# Side-chain replacements in a minibinder against methyltransferase H

The target is ribosomal RNA large subunit methyltransferase H from Ureaplasma parvum serovar 3. Its binding site comprises two helical stretches, a strand edge and neighboring loops.

Target sequence: MMIKIISVGKLKQKAFVDLINDYLKRINHYLKCQEIVVSDEPEPVQISNKSLEQIKSKEASKIFKNINQNDFVIALIIESNIISSETLAKKIQQWLNTFSHDICFIIGGSNGLHESIYERANYHLSMSKMTFAHGLAKVMLCEQIYRALSILNNGKYHK

Starting sequence of the 94-residue minibinder: MIRVRMRRVRLGGVELRIEKPDGKVKPFIYDPDDDPDVLRHILRNIVRGQSPEDAERAYRELVREFRKHFSGEARRRILERLEELFEEVLEEFR

Folding the sequences together gives this model.
């Protein structure tokens, strides 16, 4: 059993990549955690609801290849459960104690996630009502997962 | 047809299992203290792709499970919220 962090699109900013790798190393001291990056789809010249649906659908297909049927899936979304760091720690502990398969956090690309991901998800998580740049949102997710594990293991990171 | 089963879990809250018509089971964790929006997500998973009659049947099963596992004011608030959300979700999938 491990945590999987599945994201869409390679990050190009070195600062985000370095921060994510640092938090992933810290997470791995507590629990096996794997980052999985699926490729994003090219933006169309003319953006429409139909073209965005097709882009998101193709990205979702790539995400689904990395999710097993019994995995517990958490999809990040703005309009959903906003919880404290302490509550996230409690939830991670509940999931780890209740389920024996992998726990998958899913964060979308610049166009968001396809509805099929939200349908598949067992939990919808929001970190804020604000919108953040994709790379920064991914850094924050990794940091919050690390913070949760530190709380569960009586670490001093969370004050 | 959709089946709904619920059990208490160690760290508070309940595990709720929704068995889809194809036999696949999707689990949810619900804690009334922490999870204000999870009920809508659960209801969407009950209603999507179902006839109004089948959705109503699954909803009644869900209500029975909540009645079994919650009591007092918590049960009253949960059931009241479920009724409001079910009407909204039915309209969403109309």
């Amino acid at each position: 059993m491990m945590i999987k962090i599945i994201s869409v699109g390679k990050l190009k900013q070195k600062a985000f990549v370095d921060l994510i790798n640092d938090y992933l190393k810290r997470i791995n001291h507590y629990l096996k955690c794997q980052e999985i990056v699926v490729s994003d789809e090219p933006e169309p010249v003319q953006i429409s609801n139909k073209s965005l649906e097709q882009i998101k659908s193709k990205e979702a297909s790539k995400i689904f290849k990395n999710i097993n049927q019994n995995d517990f899936v958490i999809a990040l979304i703005i309009e959903s459960n906003i919880i404290s760091s302490e509550t996230l720690a409690k939830k991670i502990q509940q999931w780890l104690n209740t389920f024996s398969h992998d726990i998958c956090f899913i964060i979308g690309g610049s166009n968001g996630l396809h509805e099929s991901i939200y349908e598949r998800a067992n939990y919808h998580l929001s970190m804020s009502k604000m919108t953040f740049a994709h790379g920064l949102a991914k850094v924050m997710l990794c940091e919050q997962i690390y913070r949760a594990l530190s709380i569960l293991n009586n670490g001093k990171y969370h004050k | 047809m959709i089946r709904v089963r619920m059990r208490r879990v160690r760290l508070g809250g309940v595990e709720l299992r929704i068995e889809k018509p194809d036999g696949k089971v999707k689990p949810f964790i619900y804690d009334p203290d922490d999870d204000p929006d999870v009920l809508r997500h659960i209801l969407r998973n009950i209603v999507r792709g179902q006839s109004p009659e089948d959705a109503e049947r699954a909803y009644r099963e869900l209500v029975r499970e909540f009645r079994k596992h919650f009591s007092g004011e918590a049960r009253r608030r949960i059931l009241e919220r479920l009724e409001e959300l079910f009407e909204e979700v039915l309209e969403e999938f109309r």

All structures and binding outcomes here are computed, and none has been tested experimentally. Each candidate carries one replacement in the binder and is compared with the parent sequence, the best design so far.

## Candidate 1: p.Asp31Val

Binder Asp31 lies in a loop and forms a salt bridge with target Lys90. Predicted binding after p.Asp31Val is far worse than that of the parent sequence. No reliable pose emerges, but losing the negative charge opposite lysine is a plausible cause.

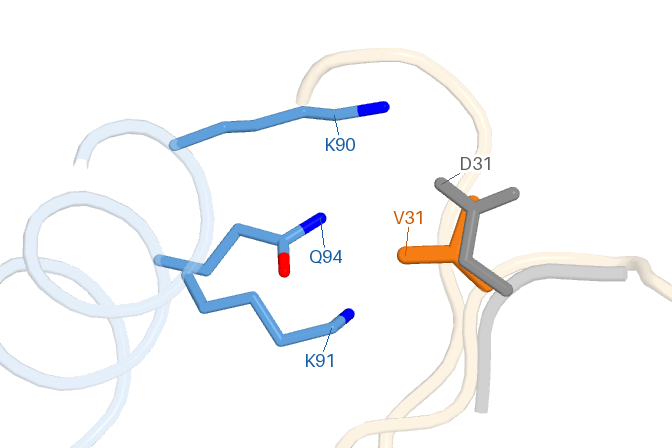
Replacement p.Asp31Val laid onto the parent pose, with the old side chain gray, the new one orange, and target Lys90, Lys91 and Gln94 blue. Here and below, any dashes link polar atoms that lie close in one sampled model; the text counts only contacts that most of the models share.

## Candidate 2: p.Asp31Gln

Glutamine now replaces the same partner of target Lys90. The modeled affinity moves sharply downward, and Asp31 stays. The pose is again uncertain. Since a polar amide fails as valine does, the position probably needs aspartate's charge or its particular shape.

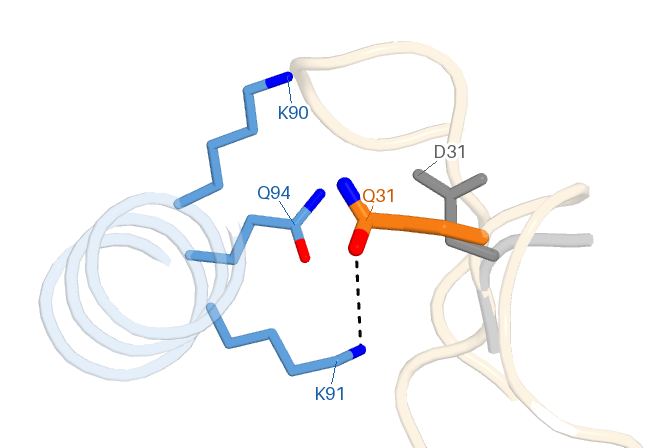
Replacement p.Asp31Gln near target Lys90, Lys91 and Gln94.

## Candidate 3: p.Leu16Ile

Leu16, in the binder's second strand, makes no persistent target contact. The p.Leu16Ile variant looks like a better binder in the prediction and becomes the parent sequence. Ile16 has no lasting contact either. Beta-branched residues favor strands, so the benefit may come through the binder's own fold.

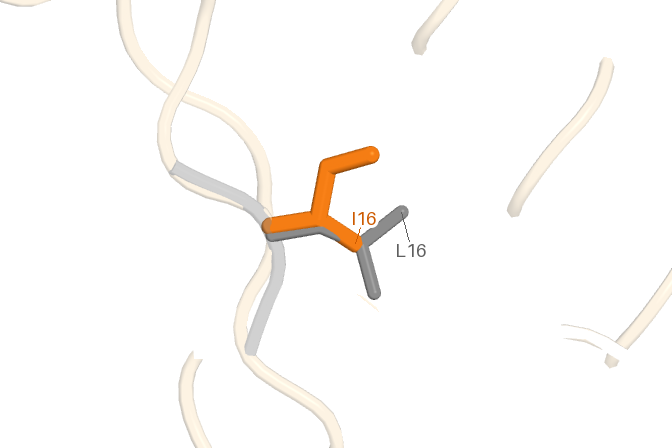
Replacement p.Leu16Ile, with no target residue nearby.

## Candidate 4: p.Lys26Tyr

Lys26, in the binder's third strand, hydrogen-bonds to the backbone of target Glu119. The computed effect of p.Lys26Tyr on binding is a large reduction, and it is discarded. Tyrosine rests against target Arg120 but loses the hydrogen bond, which this packing apparently cannot replace.

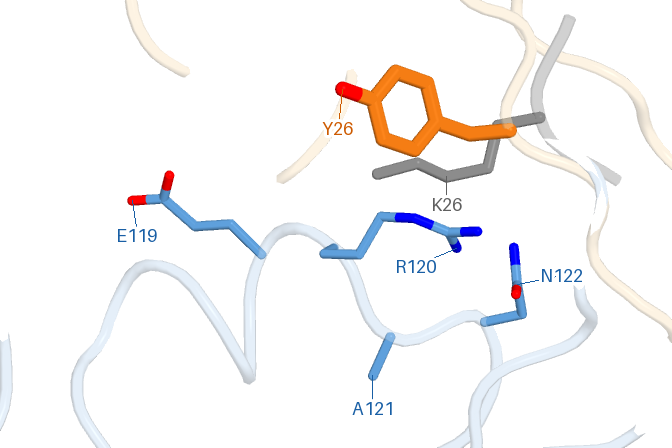
Replacement p.Lys26Tyr beside target Glu119, Arg120, Ala121 and Asn122.

## Candidate 5: p.Lys26Gln

The same lysine, bonded to the target's Glu119 backbone, becomes glutamine. This seems not to matter for predicted binding, so Lys26 stays. Gln26 hydrogen-bonds to the backbones of target Glu119, Arg120 and Ala121. Taken with the tyrosine result, this suggests that a flexible hydrogen-bond donor matters more here than a positive charge.

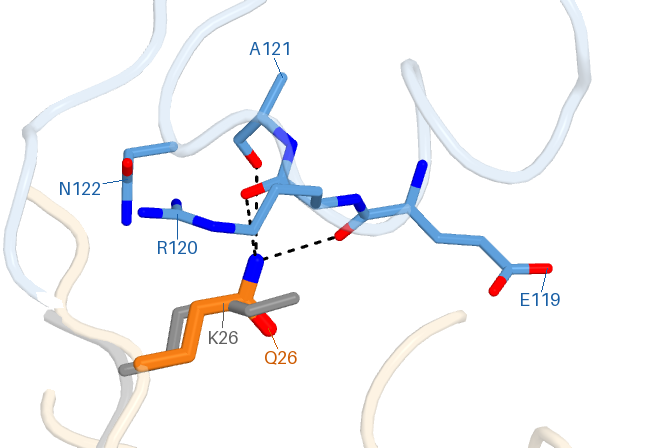
Replacement p.Lys26Gln beside target Glu119, Arg120, Ala121 and Asn122.

## Candidate 6: p.Arg48Pro

Binder loop residue Arg48 lies against target Glu119 and forms a salt bridge with it. Binding after p.Arg48Pro is expected to be much worse than that of the parent sequence, which is retained. Proline holds no regular target contact. The lost ion pair is a likely cause, and the ring may also strain the loop.

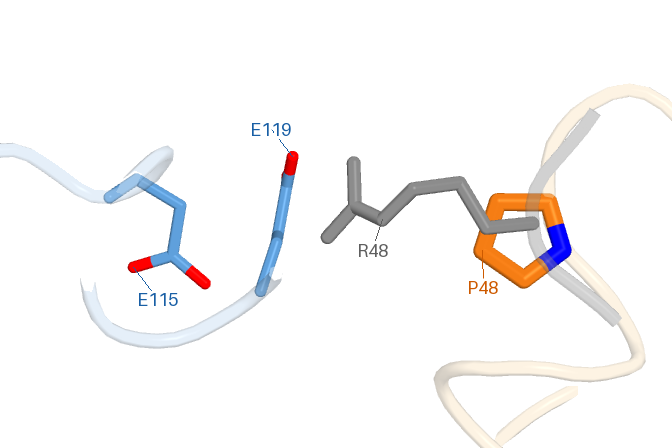
Replacement p.Arg48Pro near target Glu115 and Glu119.

## Candidate 7: p.Asp37Val

Asp37, in the binder's first helix, touches target Asn81 and hydrogen-bonds to its backbone. Under p.Asp37Val, predicted affinity falls steeply, so Asp37 remains. The variant cannot be placed with confidence. Valine's side chain cannot accept a hydrogen bond, which may account for the loss.

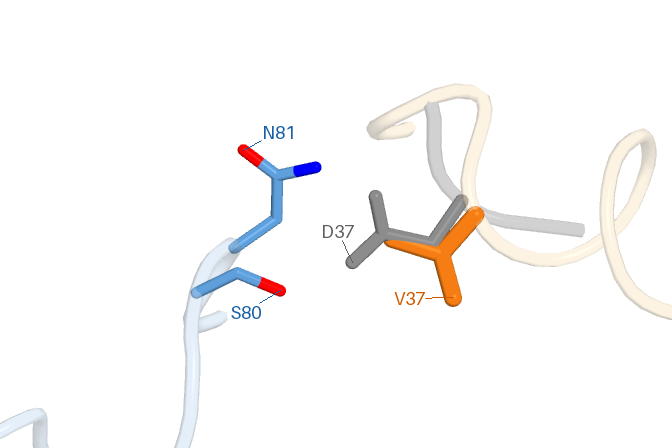
Replacement p.Asp37Val laid onto the parent pose, near target Ser80 and Asn81.

## Candidate 8: p.Phe28Asn

Phe28, in the binder's third strand, packs against target Asn122. The modeled p.Phe28Asn variant looks like a far worse binder and is set aside.

Asn28 hydrogen-bonds to the Asn122 backbone. Binder Leu11, Ile29 and His41 gain contacts with target Asn97, Gln94 and Asn122, respectively, while binder Lys24 loses target Gln69. The added contacts evidently do not compensate, perhaps because the aromatic ring supplies packing that a small amide cannot.

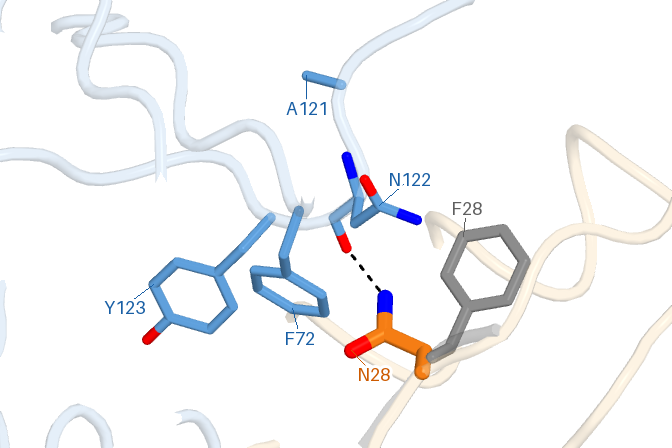
Replacement p.Phe28Asn among target Phe72, Ala121, Asn122 and Tyr123.

## Candidate 9: p.Arg48Gln

Glutamine replaces the binder arginine paired with target Glu119. The predicted effect on binding is a large reduction, and Arg48 is kept. No dependable pose results. Glutamine lacks proline's backbone restrictions, so the loss of a long, positive side chain is the simplest explanation for both outcomes.

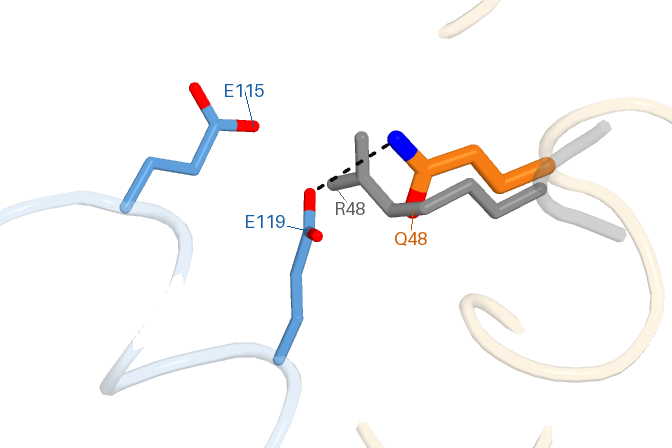
Replacement p.Arg48Gln near target Glu115 and Glu119.

## Candidate 10: p.Glu15Gln

Glu15, in the binder's second strand, only grazes target Thr98 and Phe99. The replacement seems to hurt computed binding badly and is not adopted. Gln15 grazes the same residues, so the contacts do not explain the result.

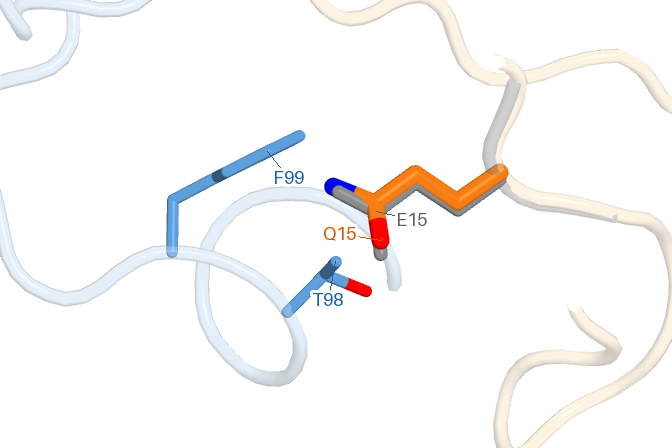
Replacement p.Glu15Gln near target Thr98 and Phe99.

## Candidate 11: p.Pro32Ala

Pro32 sits in a binder loop without sustained target contact. Predicted binding after p.Pro32Ala is better than that of the parent sequence, and Ala32 is carried forward with Ile16.

Alanine gains no target partner. Binder Asp31 and Asp34 lose their salt bridges to target Lys90, and Asp34 also leaves target Thr87. These losses do not explain a gain, although removing proline may relax the loop.

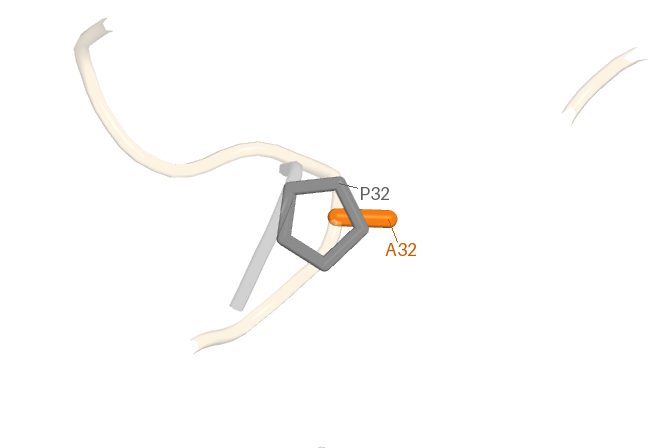
Replacement p.Pro32Ala, with no target residue close enough to draw.

## Candidate 12: p.Lys24Arg

Lys24, in the binder's third strand, brushes target Gln69. Under p.Lys24Arg, modeled affinity hardly moves, and the parent sequence stands. Arginine packs against Gln69, and binder Lys26 gains a hydrogen bond to the backbone of target Arg120. Either long, basic side chain appears adequate.

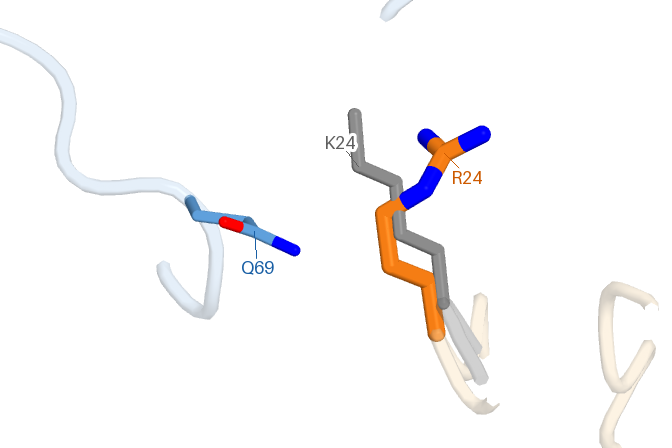
Replacement p.Lys24Arg beside target Gln69.

## Candidate 13: p.Pro27Tyr

Pro27, in the binder's third strand, sits against target Phe99 and makes a backbone hydrogen bond to target Asn122. The p.Pro27Tyr variant looks like a much poorer binder in the prediction, so Pro27 stays. Its placement is uncertain, but the larger ring may crowd Phe99 and disturb the backbone bond.

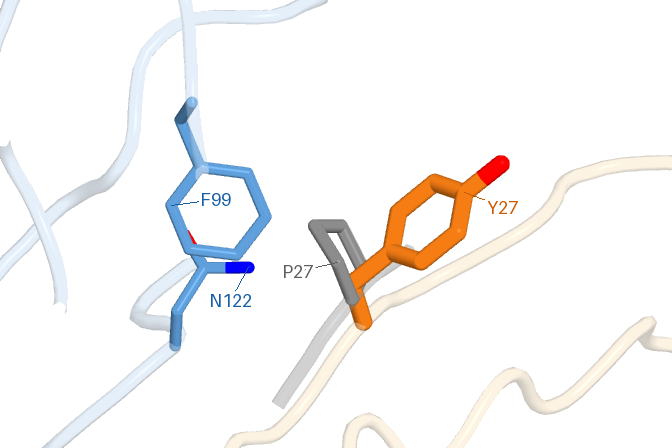
Replacement p.Pro27Tyr near target Phe99 and Asn122.

## Candidate 14: p.Asp35Leu

Binder loop residue Asp35 makes only marginal contact with target Asn81. The expected effect of p.Asp35Leu on binding is a large reduction, and it is discarded. With no trustworthy pose, the cause is unclear. Asp35 pairs with target Lys91 in the starting design, so the loop's negative charge may matter.

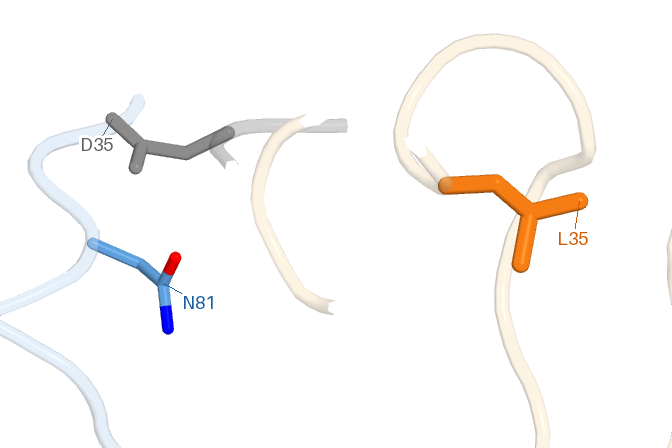
Replacement p.Asp35Leu laid onto the parent pose, near target Asn81.

## Candidate 15: p.Leu11Phe

Leu11, in a binder loop, lies against Gln93 and Gln94 on a target helix. The replacement seems to help predicted binding and enters the parent sequence.

Phe11 packs against target Gln93 and Asn97, and its backbone hydrogen-bonds to Gln94. Binder Glu15 gains packing with target Thr98, binder Lys26 bonds to the backbone of target Arg120, and binder Asp31 recovers its bridge to target Lys90. Binder Arg48 loses a bridge to target Glu115. The broad ring plausibly covers more of the helix and settles neighboring contacts.

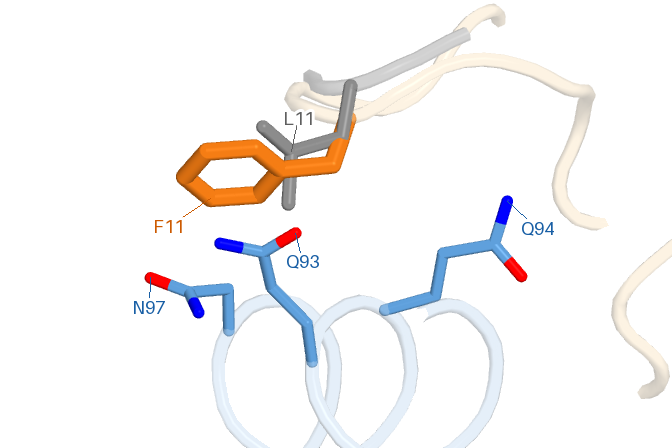
Replacement p.Leu11Phe beside target Gln93, Gln94 and Asn97.

## Candidate 16: p.Ser71Thr

Binder loop residue Ser71 has no consistent target contact. Computed binding after p.Ser71Thr is on par with that of the parent sequence, which is kept. Thr71 also stays clear of the target, and binder Glu15 loses its packing with target Thr98. A conservative change outside the interface probably matters little here.

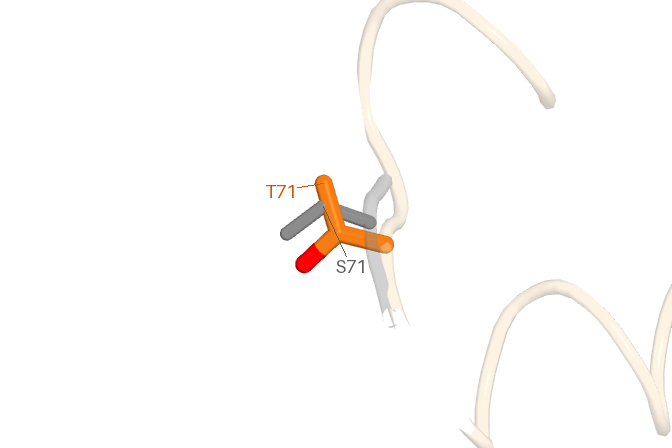
Replacement p.Ser71Thr, with no target residue in range.

## The design with p.Leu11Phe/p.Leu16Ile/p.Pro32Ala

The best design combines these three replacements. It is predicted to bind far better than the starting design, and its interface is modeled with confidence.

Final sequence: MIRVRMRRVRFGGVEIRIEKPDGKVKPFIYDADDDPDVLRHILRNIVRGQSPEDAERAYRELVREFRKHFSGEARRRILERLEELFEEVLEEFR

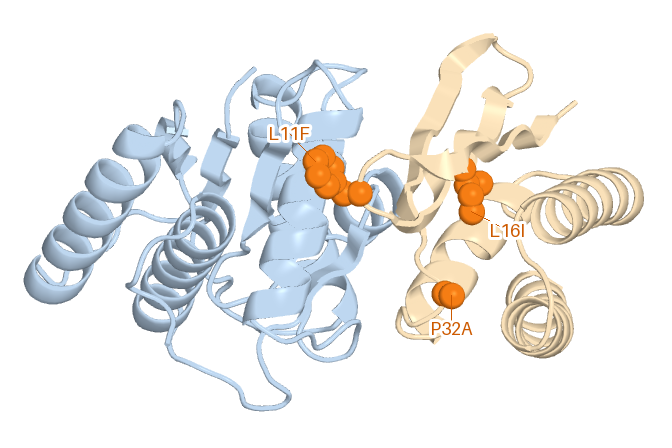
The final complex, with the target pale blue, the binder pale orange and the side chains of p.Leu11Phe/p.Leu16Ile/p.Pro32Ala as orange spheres.

## What the predictions favor against this target

The binder's third strand supplies the central packing. The predictions favor compact Pro27 against target Phe99 and aromatic Phe28 against target Asn122, with a flexible donor, lysine or glutamine, at position 26. Phenylalanine is preferred to leucine at binder position 11. Binder Gly12, Ile29, Asp34 and His41 also contact the target, but their preferences are untested.

Around this center, the models favor complementary polar groups: binder Asp31 facing target Lys90 and Lys91, binder Asp35 and Asp37 near target Asn81, and binder Arg48 facing target Glu119. They disfavor neutralizing these binder residues or Glu15, placing tyrosine at 26 or 27, and shrinking Phe28 to asparagine. They also favor Ile16 and Ala32, so positions without direct target contact deserve attention too.